# Mutating a nanobody against an enoyl-CoA hydratase

The target is an enoyl-CoA hydratase from Ktedonobacteria, possibly a single domain of it: MMQVGDTQNWERTFTDNDVRLFGMVSRNMCSHHILPDQQGRVMVHSLLTATLPTKIAGDLNFIAHDMSFEFVRPVFVGDTVHCEVTITQLDQQENGTQMSATIFCRNQQGEVVLTGYTTGLVYEPQPLSVGLN

The starting binder is a 118-residue nanobody: QVQLQESGGGLVQPGGSLRLSCAASGSTSNIYIIGWYRQVPGKERELVATILKRGKLNFADSARGRFTISRGNAKNTVYLQMNNLKPEDTAVYYCWSIDYGRTTTNTWGQGTQVTVSS

Modelled complex:
Amino acid sequence: MMQVGDTQNWERTFTDNDVRLFGMVSRNMCSHHILPDQQGRVMVHSLLTATLPTKIAGDLNFIAHDMSFEFVRPVFVGDTVHCEVTITQLDQQENGTQMSATIFCRNQQGEVVLTGYTTGLVYEPQPLSVGLN
Amino acid sequence: QVQLQESGGGLVQPGGSLRLSCAASGSTSNIYIIGWYRQVPGKERELVATILKRGKLNFADSARGRFTISRGNAKNTVYLQMNNLKPEDTAVYYCWSIDYGRTTTNTWGQGTQVTVSS
């Protein structure tokens, strides 16, 4: 049972292949996502970093109505990013639970790379009751 | 570390007003969100109103239209103006914040009682 103050966590290390695939799907093929910089680094798309909180949202059956993000530090291929989502509001409604949460993502050095706040609906999956014909 | 100190609670008649204050001290530069929860005995704490560091406001449905939240000039004090108070607003009101740095920290104040009774 979810409660205000509960925290969900997810982390991943971003790879060259992740960035390539996201660039193809998003059509964002800017050179800093393809070619290394002078320090040999390839930048991860800001919205690819934001998939960490959306993966957590999916695990909760959460449909976002509003998401606000700040991208406060670049993320590069090879970085491990840890995402922490903390519930700040739960209000029962007719078709689910209204939820708000804070989002903080940090790199492997503990530096914040993304901050955010979201509000949306958590639903209970309904069994399909219609007979097949 | 962040410390939060509430003031302004008390007894008020239905239809009356109160202003709650929350003074934040300590390492306040990384406060991301600050605001108010309330708790009726035997129930869980519920959000009343919050303000993000960049100014976005959020209100519970029960507070919208009657309550306002604002910051003082120094931005380390947050006010909850409560108007047209009703007996169902009786609760302990807690100031609350989240700050971030190397870790995310939730901070709660000690609470201030608001009682709406004739």

The site lies mostly on strands, where the target exposes aromatic Phe104 and Tyr117, several threonines, and charged residues including Asp66, Glu70 and Arg106. Numbering is sequential along each chain, without an antibody scheme.

All structures and effects here are computed rather than measured. Each step is compared with the parent sequence, the best design so far.

## Step 1: I33Q + K53R

Problem: What do glutamine in CDR1 and arginine in CDR2 do together?

Solution: Predicted affinity is higher, and both mutations enter the parent sequence. Gln33 packs against target Tyr117, as isoleucine did, and adds a hydrogen bond to it. Arg53 keeps lysine's salt bridge to target Glu70. The new bond may help, but neither mutation is tested alone.

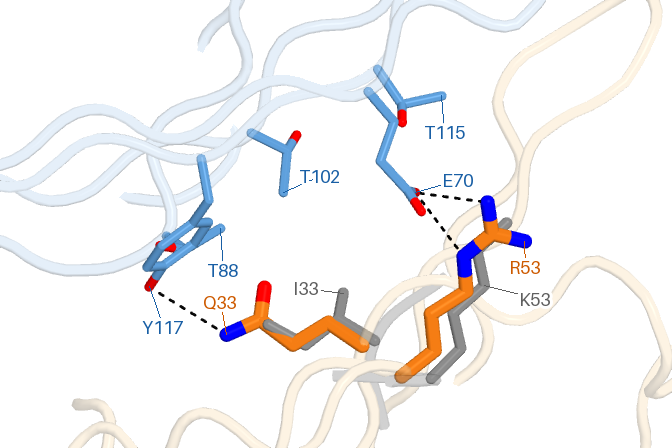
I33Q + K53R near target Glu70 and Tyr117, with old side chains gray, new ones orange and target residues blue. Throughout, dashed lines are the polar contacts of just the one model drawn; the discussion ignores those that don't recur across predictions.

## Step 2: Y32Q + Q33P

Problem: How does CDR1 respond to glutamine followed by proline?

Solution: The modelled interface deteriorates sharply, with no reliable docking. In the parent, Tyr32 lies against target Thr102, Phe104 and residues 115–117, hydrogen-bonding to their strand's backbone. Its ring goes along with Gln33's bond to target Tyr117, so the blame cannot be divided.

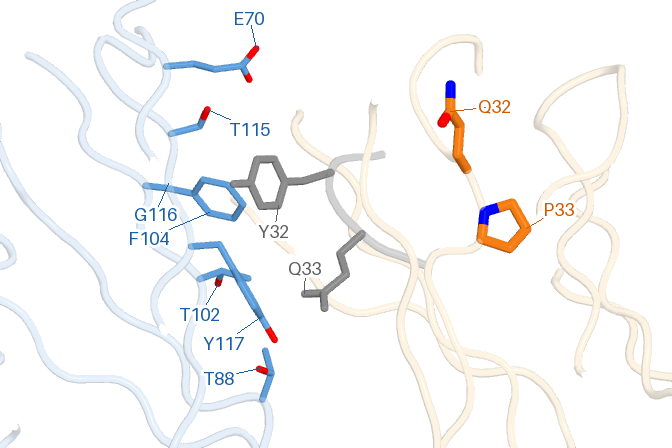
Y32Q + Q33P laid onto the parent's pose, near target Phe104 and Tyr117.

## Step 3: Y32T + I98E

Problem: What follows from threonine in CDR1 and glutamate in CDR3?

Solution: The pair is strongly disfavored by the calculation, and its placement is uncertain. Binder Tyr32 and Ile98 both cover target Thr102 and Phe104. A smaller side chain and a new charge probably suit that patch poorly, though their effects are not separated.

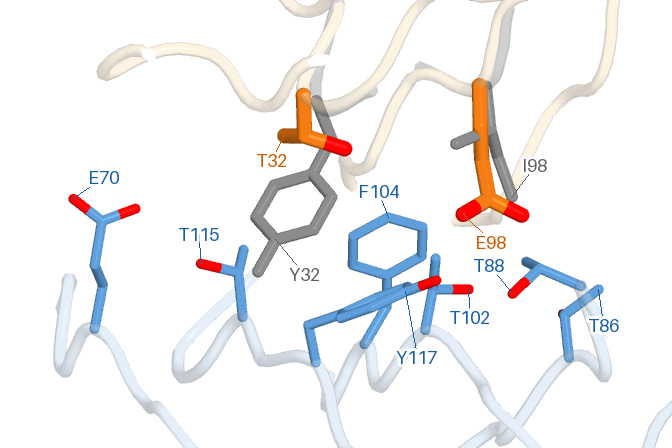
Y32T + I98E laid onto the parent's pose, near target Thr102 and Phe104.

## Step 4: Y32S

Problem: Can serine stand in for the binder's Tyr32?

Solution: The variant is predicted to bind far more weakly and finds no dependable position. Serine has a hydroxyl but presumably lacks the reach to cover target Phe104 and bond to the Gly116 backbone.

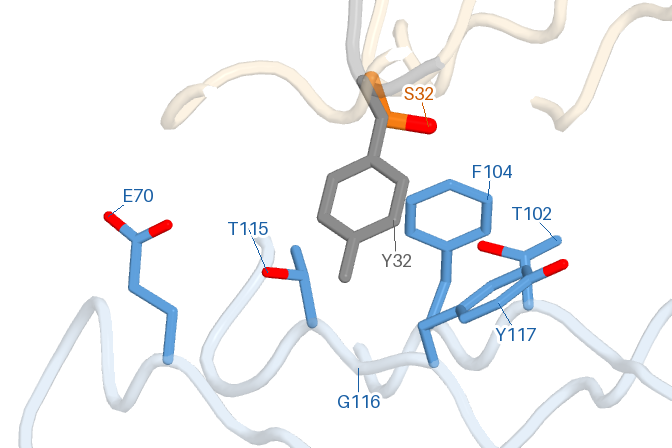
Y32S near target Phe104 and Gly116.

## Step 5: N106Q

Problem: What happens when this CDR3 amide grows by one methylene?

Solution: The modelled interface improves, and Gln106 is carried forward. Asn106 has no stable partner, whereas glutamine rests against target Gly5 and hydrogen-bonds to its backbone. The extra reach apparently outweighs binder Ile98 losing touch with target Thr102.

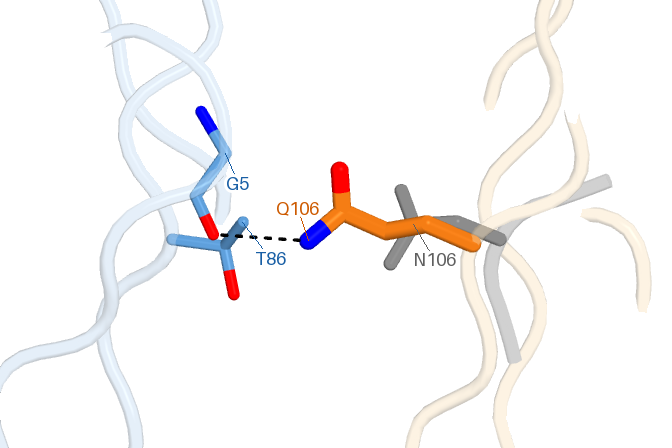
N106Q near target Gly5 and Thr86.

## Step 6: T104K

Problem: How does lysine compare with threonine at this CDR3 position?

Solution: Predicted affinity is lower. Thr104 hydrogen-bonds to target Glu84 and Arg106 and packs against Phe104; lysine holds none of these contacts. It may be too long, or repelled by that arginine. Binder Gln33 also shifts from target Tyr117 to Thr102.

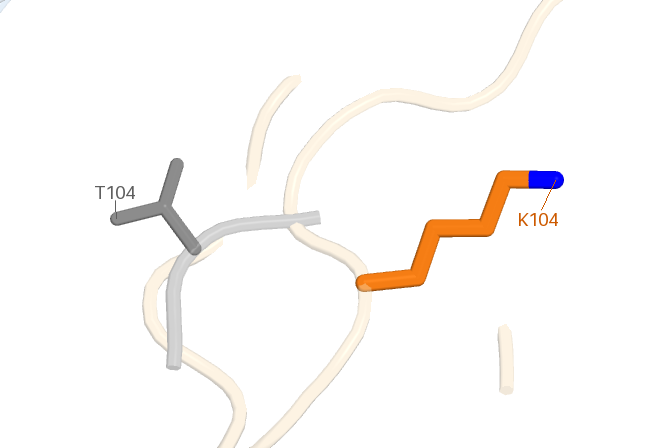
T104K with the old binder laid onto the new pose, and no target residue close enough to draw.

## Step 7: Y32V

Problem: What does a compact hydrophobic residue do at binder position 32?

Solution: Valine is expected to reduce affinity greatly, and no trustworthy complex emerges. It offers neither tyrosine's broad ring nor a side-chain hydrogen bond to target Gly116, suggesting that hydrophobicity alone is insufficient.

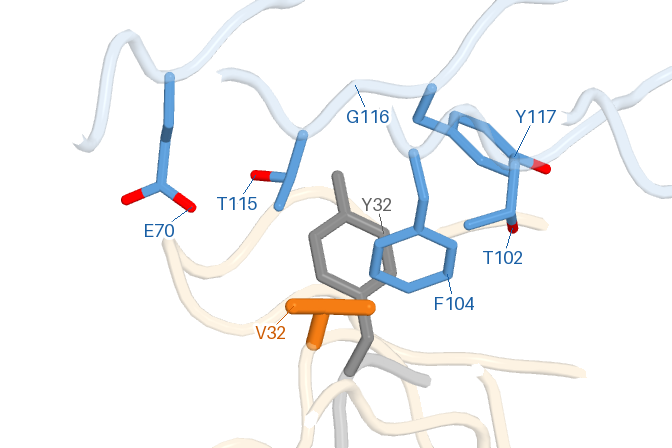
Y32V near target Phe104 and Gly116.

## Step 8: Q33L

Problem: What comes of exchanging this CDR1 amide for leucine?

Solution: The variant is predicted to bind more tightly and becomes the parent sequence. Leu33 gives up the hydrogen bond to target Tyr117 but packs against both Tyr117 and Thr88. Binder Trp96 also gains contact with target Val4 and Gly5. Snug nonpolar packing seems worth more here than the bond.

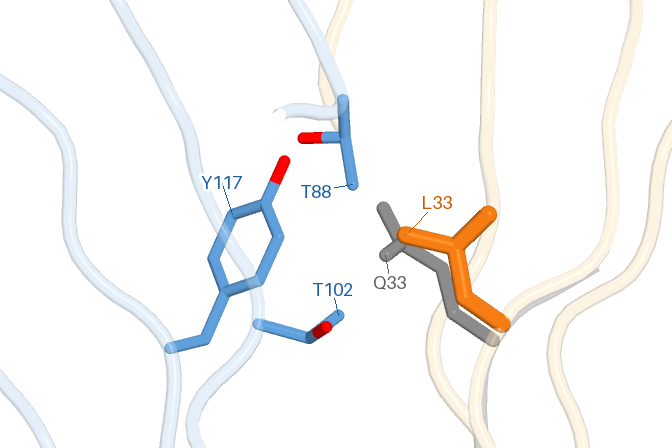
Q33L near target Thr88 and Tyr117.

## Step 9: L33S

Problem: How does small, polar serine fare in the same place?

Solution: The calculation disfavors it. Ser33 loses leucine's contacts with target Thr88 and Tyr117, probably leaving a gap. Binder Trp96 and Gln106 also lose packing near the target's N-terminus.

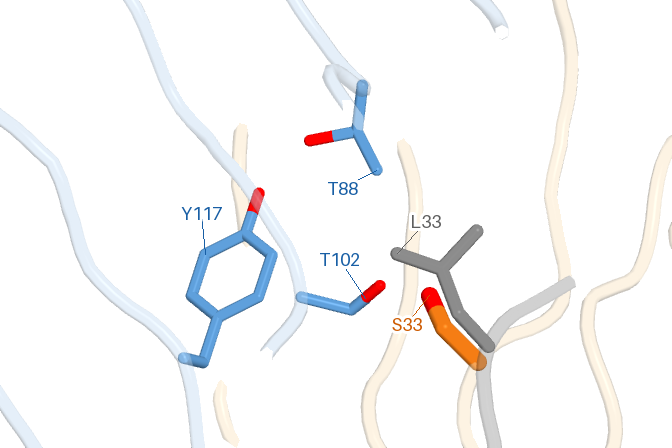
L33S near target Thr88 and Tyr117.

## Step 10: L33I

Problem: What changes when leucine gives way to its isomer?

Solution: Predicted affinity is much lower. Ile33 still meets target Tyr117 but misses Thr88, and the same N-terminal packing disappears. Since the two residues are equal in size, shape is the likely cause: isoleucine branches closer to the backbone.

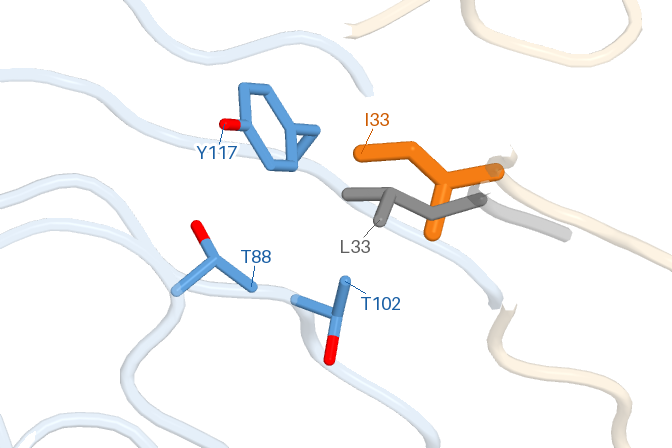
L33I near target Thr88 and Tyr117.

## Step 11: Y32D

Problem: What is the effect of an acid at binder position 32?

Solution: The modelled interface deteriorates severely, leaving the binding arrangement uncertain. Aspartate would put a short, charged group where tyrosine covers target Thr102 and Phe104, and it cannot normally donate a hydrogen bond to the Gly116 backbone.

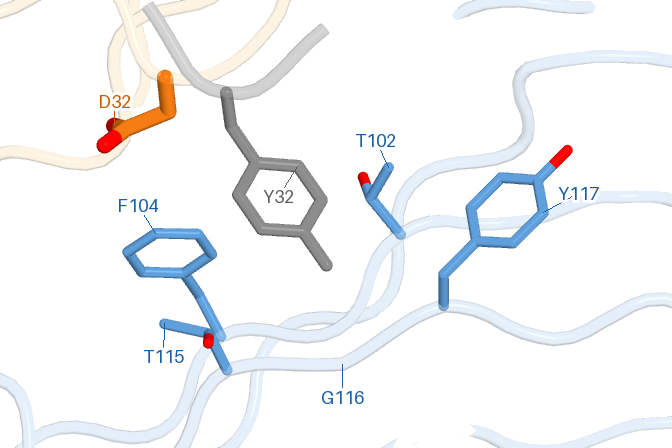
Y32D near target Thr102, Phe104 and Gly116.

## Step 12: L52F

Problem: How does an aromatic ring behave at this CDR2 position?

Solution: The variant is predicted to bind more weakly. Phe52 packs against target Tyr117 just as leucine does, but binder Leu33 loses target Thr88 and binder Asn58 loses its bond to target Ser100. The bulkier ring may unsettle its neighbors.

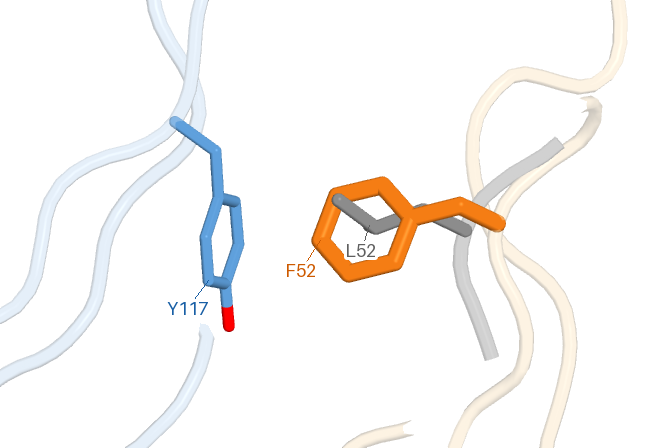
L52F beside target Tyr117.

## Step 13: Y32L + K56R

Problem: What results from leucine in CDR1 with arginine in CDR2?

Solution: Together they are expected to reduce affinity substantially. Leu32 packs against target Thr102, Phe104 and Thr115 but lacks the bond to Gly116, while Arg56 preserves the salt bridge to target Asp66. Earlier steps cast suspicion on losing tyrosine, although neither mutation is isolated.

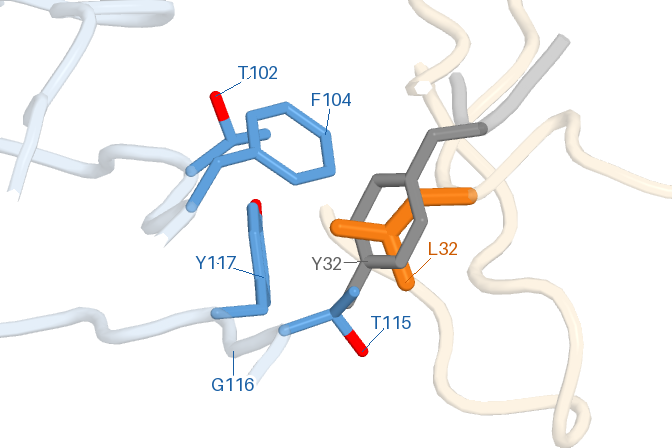
The Y32L mutation near target Thr102, Phe104 and Gly116.

## Step 14: R53N

Problem: What happens when this CDR2 position becomes neutral?

Solution: Predicted affinity is about the same, so the parent sequence stays. Asn53 loses the salt bridge to target Glu70 and finds no lasting replacement. Binder Arg54 still pairs with that glutamate, which may explain the tolerance.

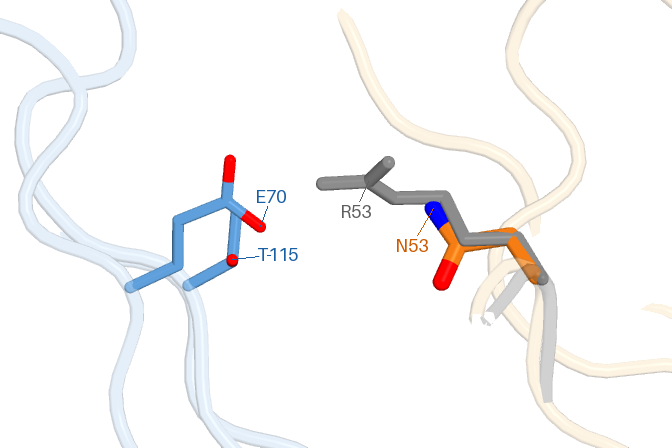
R53N near target Glu70 and Thr115.

## Step 15: R54Y

Problem: And if the neighboring arginine becomes tyrosine?

Solution: The modelled interface scores much as before, and Arg54 is retained. Tyr54 gives up target Glu70 and only grazes Ser68 and Tyr117. Binder Arg53 keeps its bridge, suggesting that one positive partner is enough.

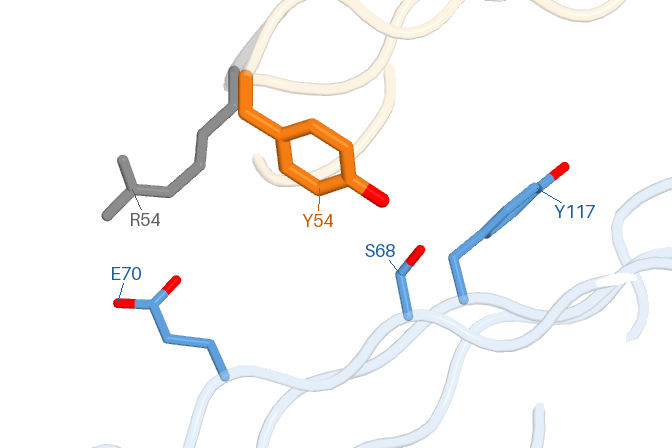
R54Y near target Ser68, Glu70 and Tyr117.

## Step 16: Y32W

Problem: How does a larger aromatic residue serve at binder position 32?

Solution: Tryptophan is disfavored by the calculation, though less than the other replacements here. It spreads over target Thr102, Phe104 and residues 115–117 but lacks the hydrogen bond to Gly116. Broad packing apparently compensates only in part.

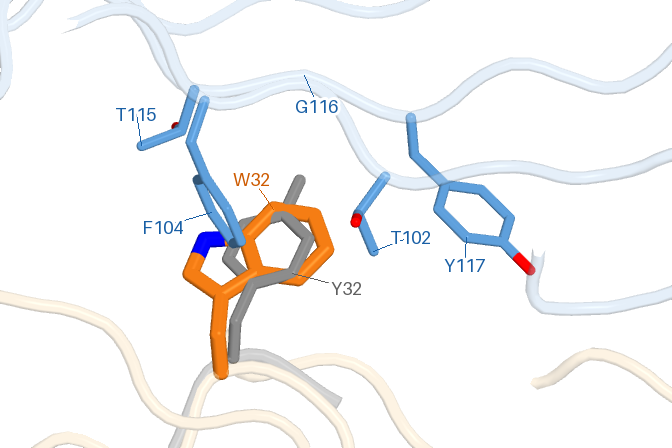
Y32W near target Phe104, Gly116 and Tyr117.

## Step 17: Y100D

Problem: What does aspartate do in place of this CDR3 tyrosine?

Solution: Predicted affinity is essentially unchanged, and the parent keeps Tyr100. Asp100 still touches target Phe104 and Thr115 but loses Val112, and binder Arg53 loses its salt bridge. The contacts do not explain why these losses cost so little.

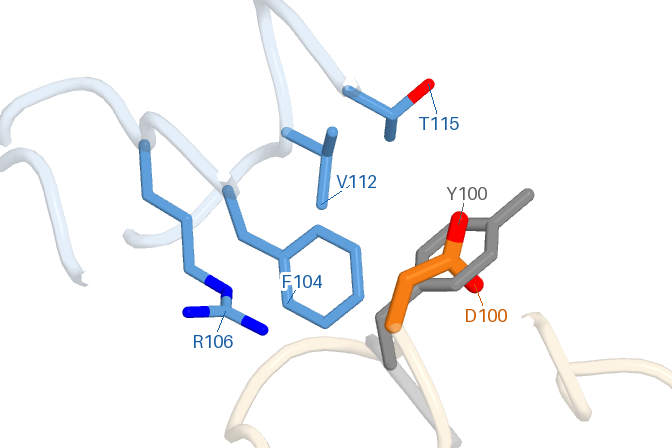
Y100D near target Phe104, Val112 and Thr115.

## Step 18: L33T

Problem: How does threonine compare with leucine in CDR1?

Solution: It is predicted to bind much more weakly. Thr33 loses target Thr88 and Tyr117, merely brushing Thr102, and binder Trp96 loses target Val4 and Gly5. Like isoleucine, threonine branches at its beta carbon, which may explain why both fare worse than serine.

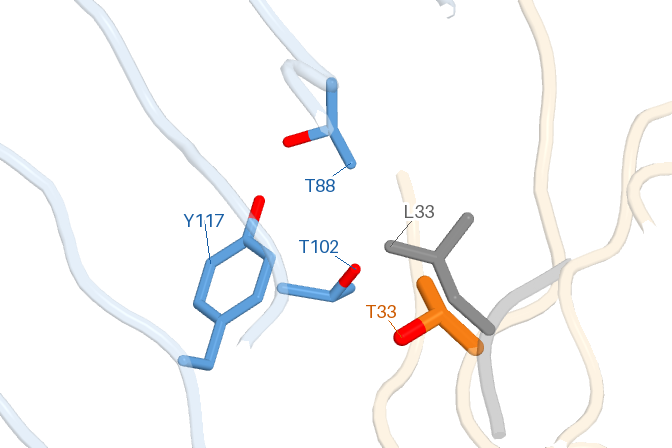
L33T near target Thr88, Thr102 and Tyr117.

## The resulting design

The best design comes from step 8 and differs from the start by I33L + K53R + N106Q. Its modelled interface is confidently placed and its predicted affinity is far higher: QVQLQESGGGLVQPGGSLRLSCAASGSTSNIYLIGWYRQVPGKERELVATILRRGKLNFADSARGRFTISRGNAKNTVYLQMNNLKPEDTAVYYCWSIDYGRTTTQTWGQGTQVTVSS

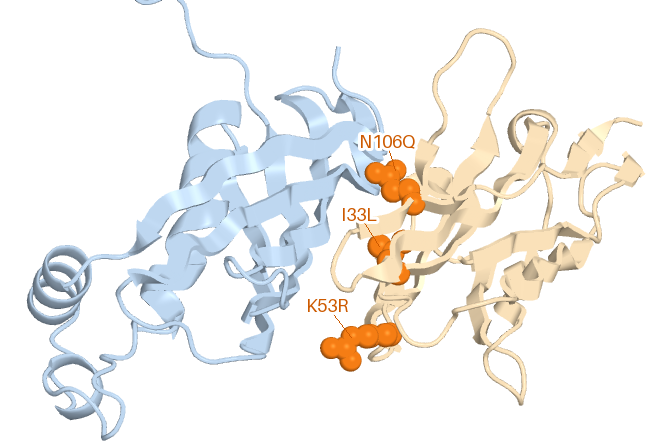
The final complex, with the target pale blue, the binder pale orange and the mutated side chains as orange spheres.

## What this target wants

The predictions favor tyrosine at binder position 32, combining a ring over target Thr102 and Phe104 with a hydrogen bond to the Gly116 backbone. At 33 they favor leucine, which spans target Thr88 and Tyr117. In CDR3, they prefer Gln106, long enough to reach target Gly5, and Thr104, which bonds to target Glu84 and Arg106.

Binder positions 53, 54 and 100 appear more forgiving, although removing both arginines facing target Glu70 is untested. The calculations argue against replacing Tyr32, small or beta-branched residues at 33, phenylalanine at 52 and lysine at 104.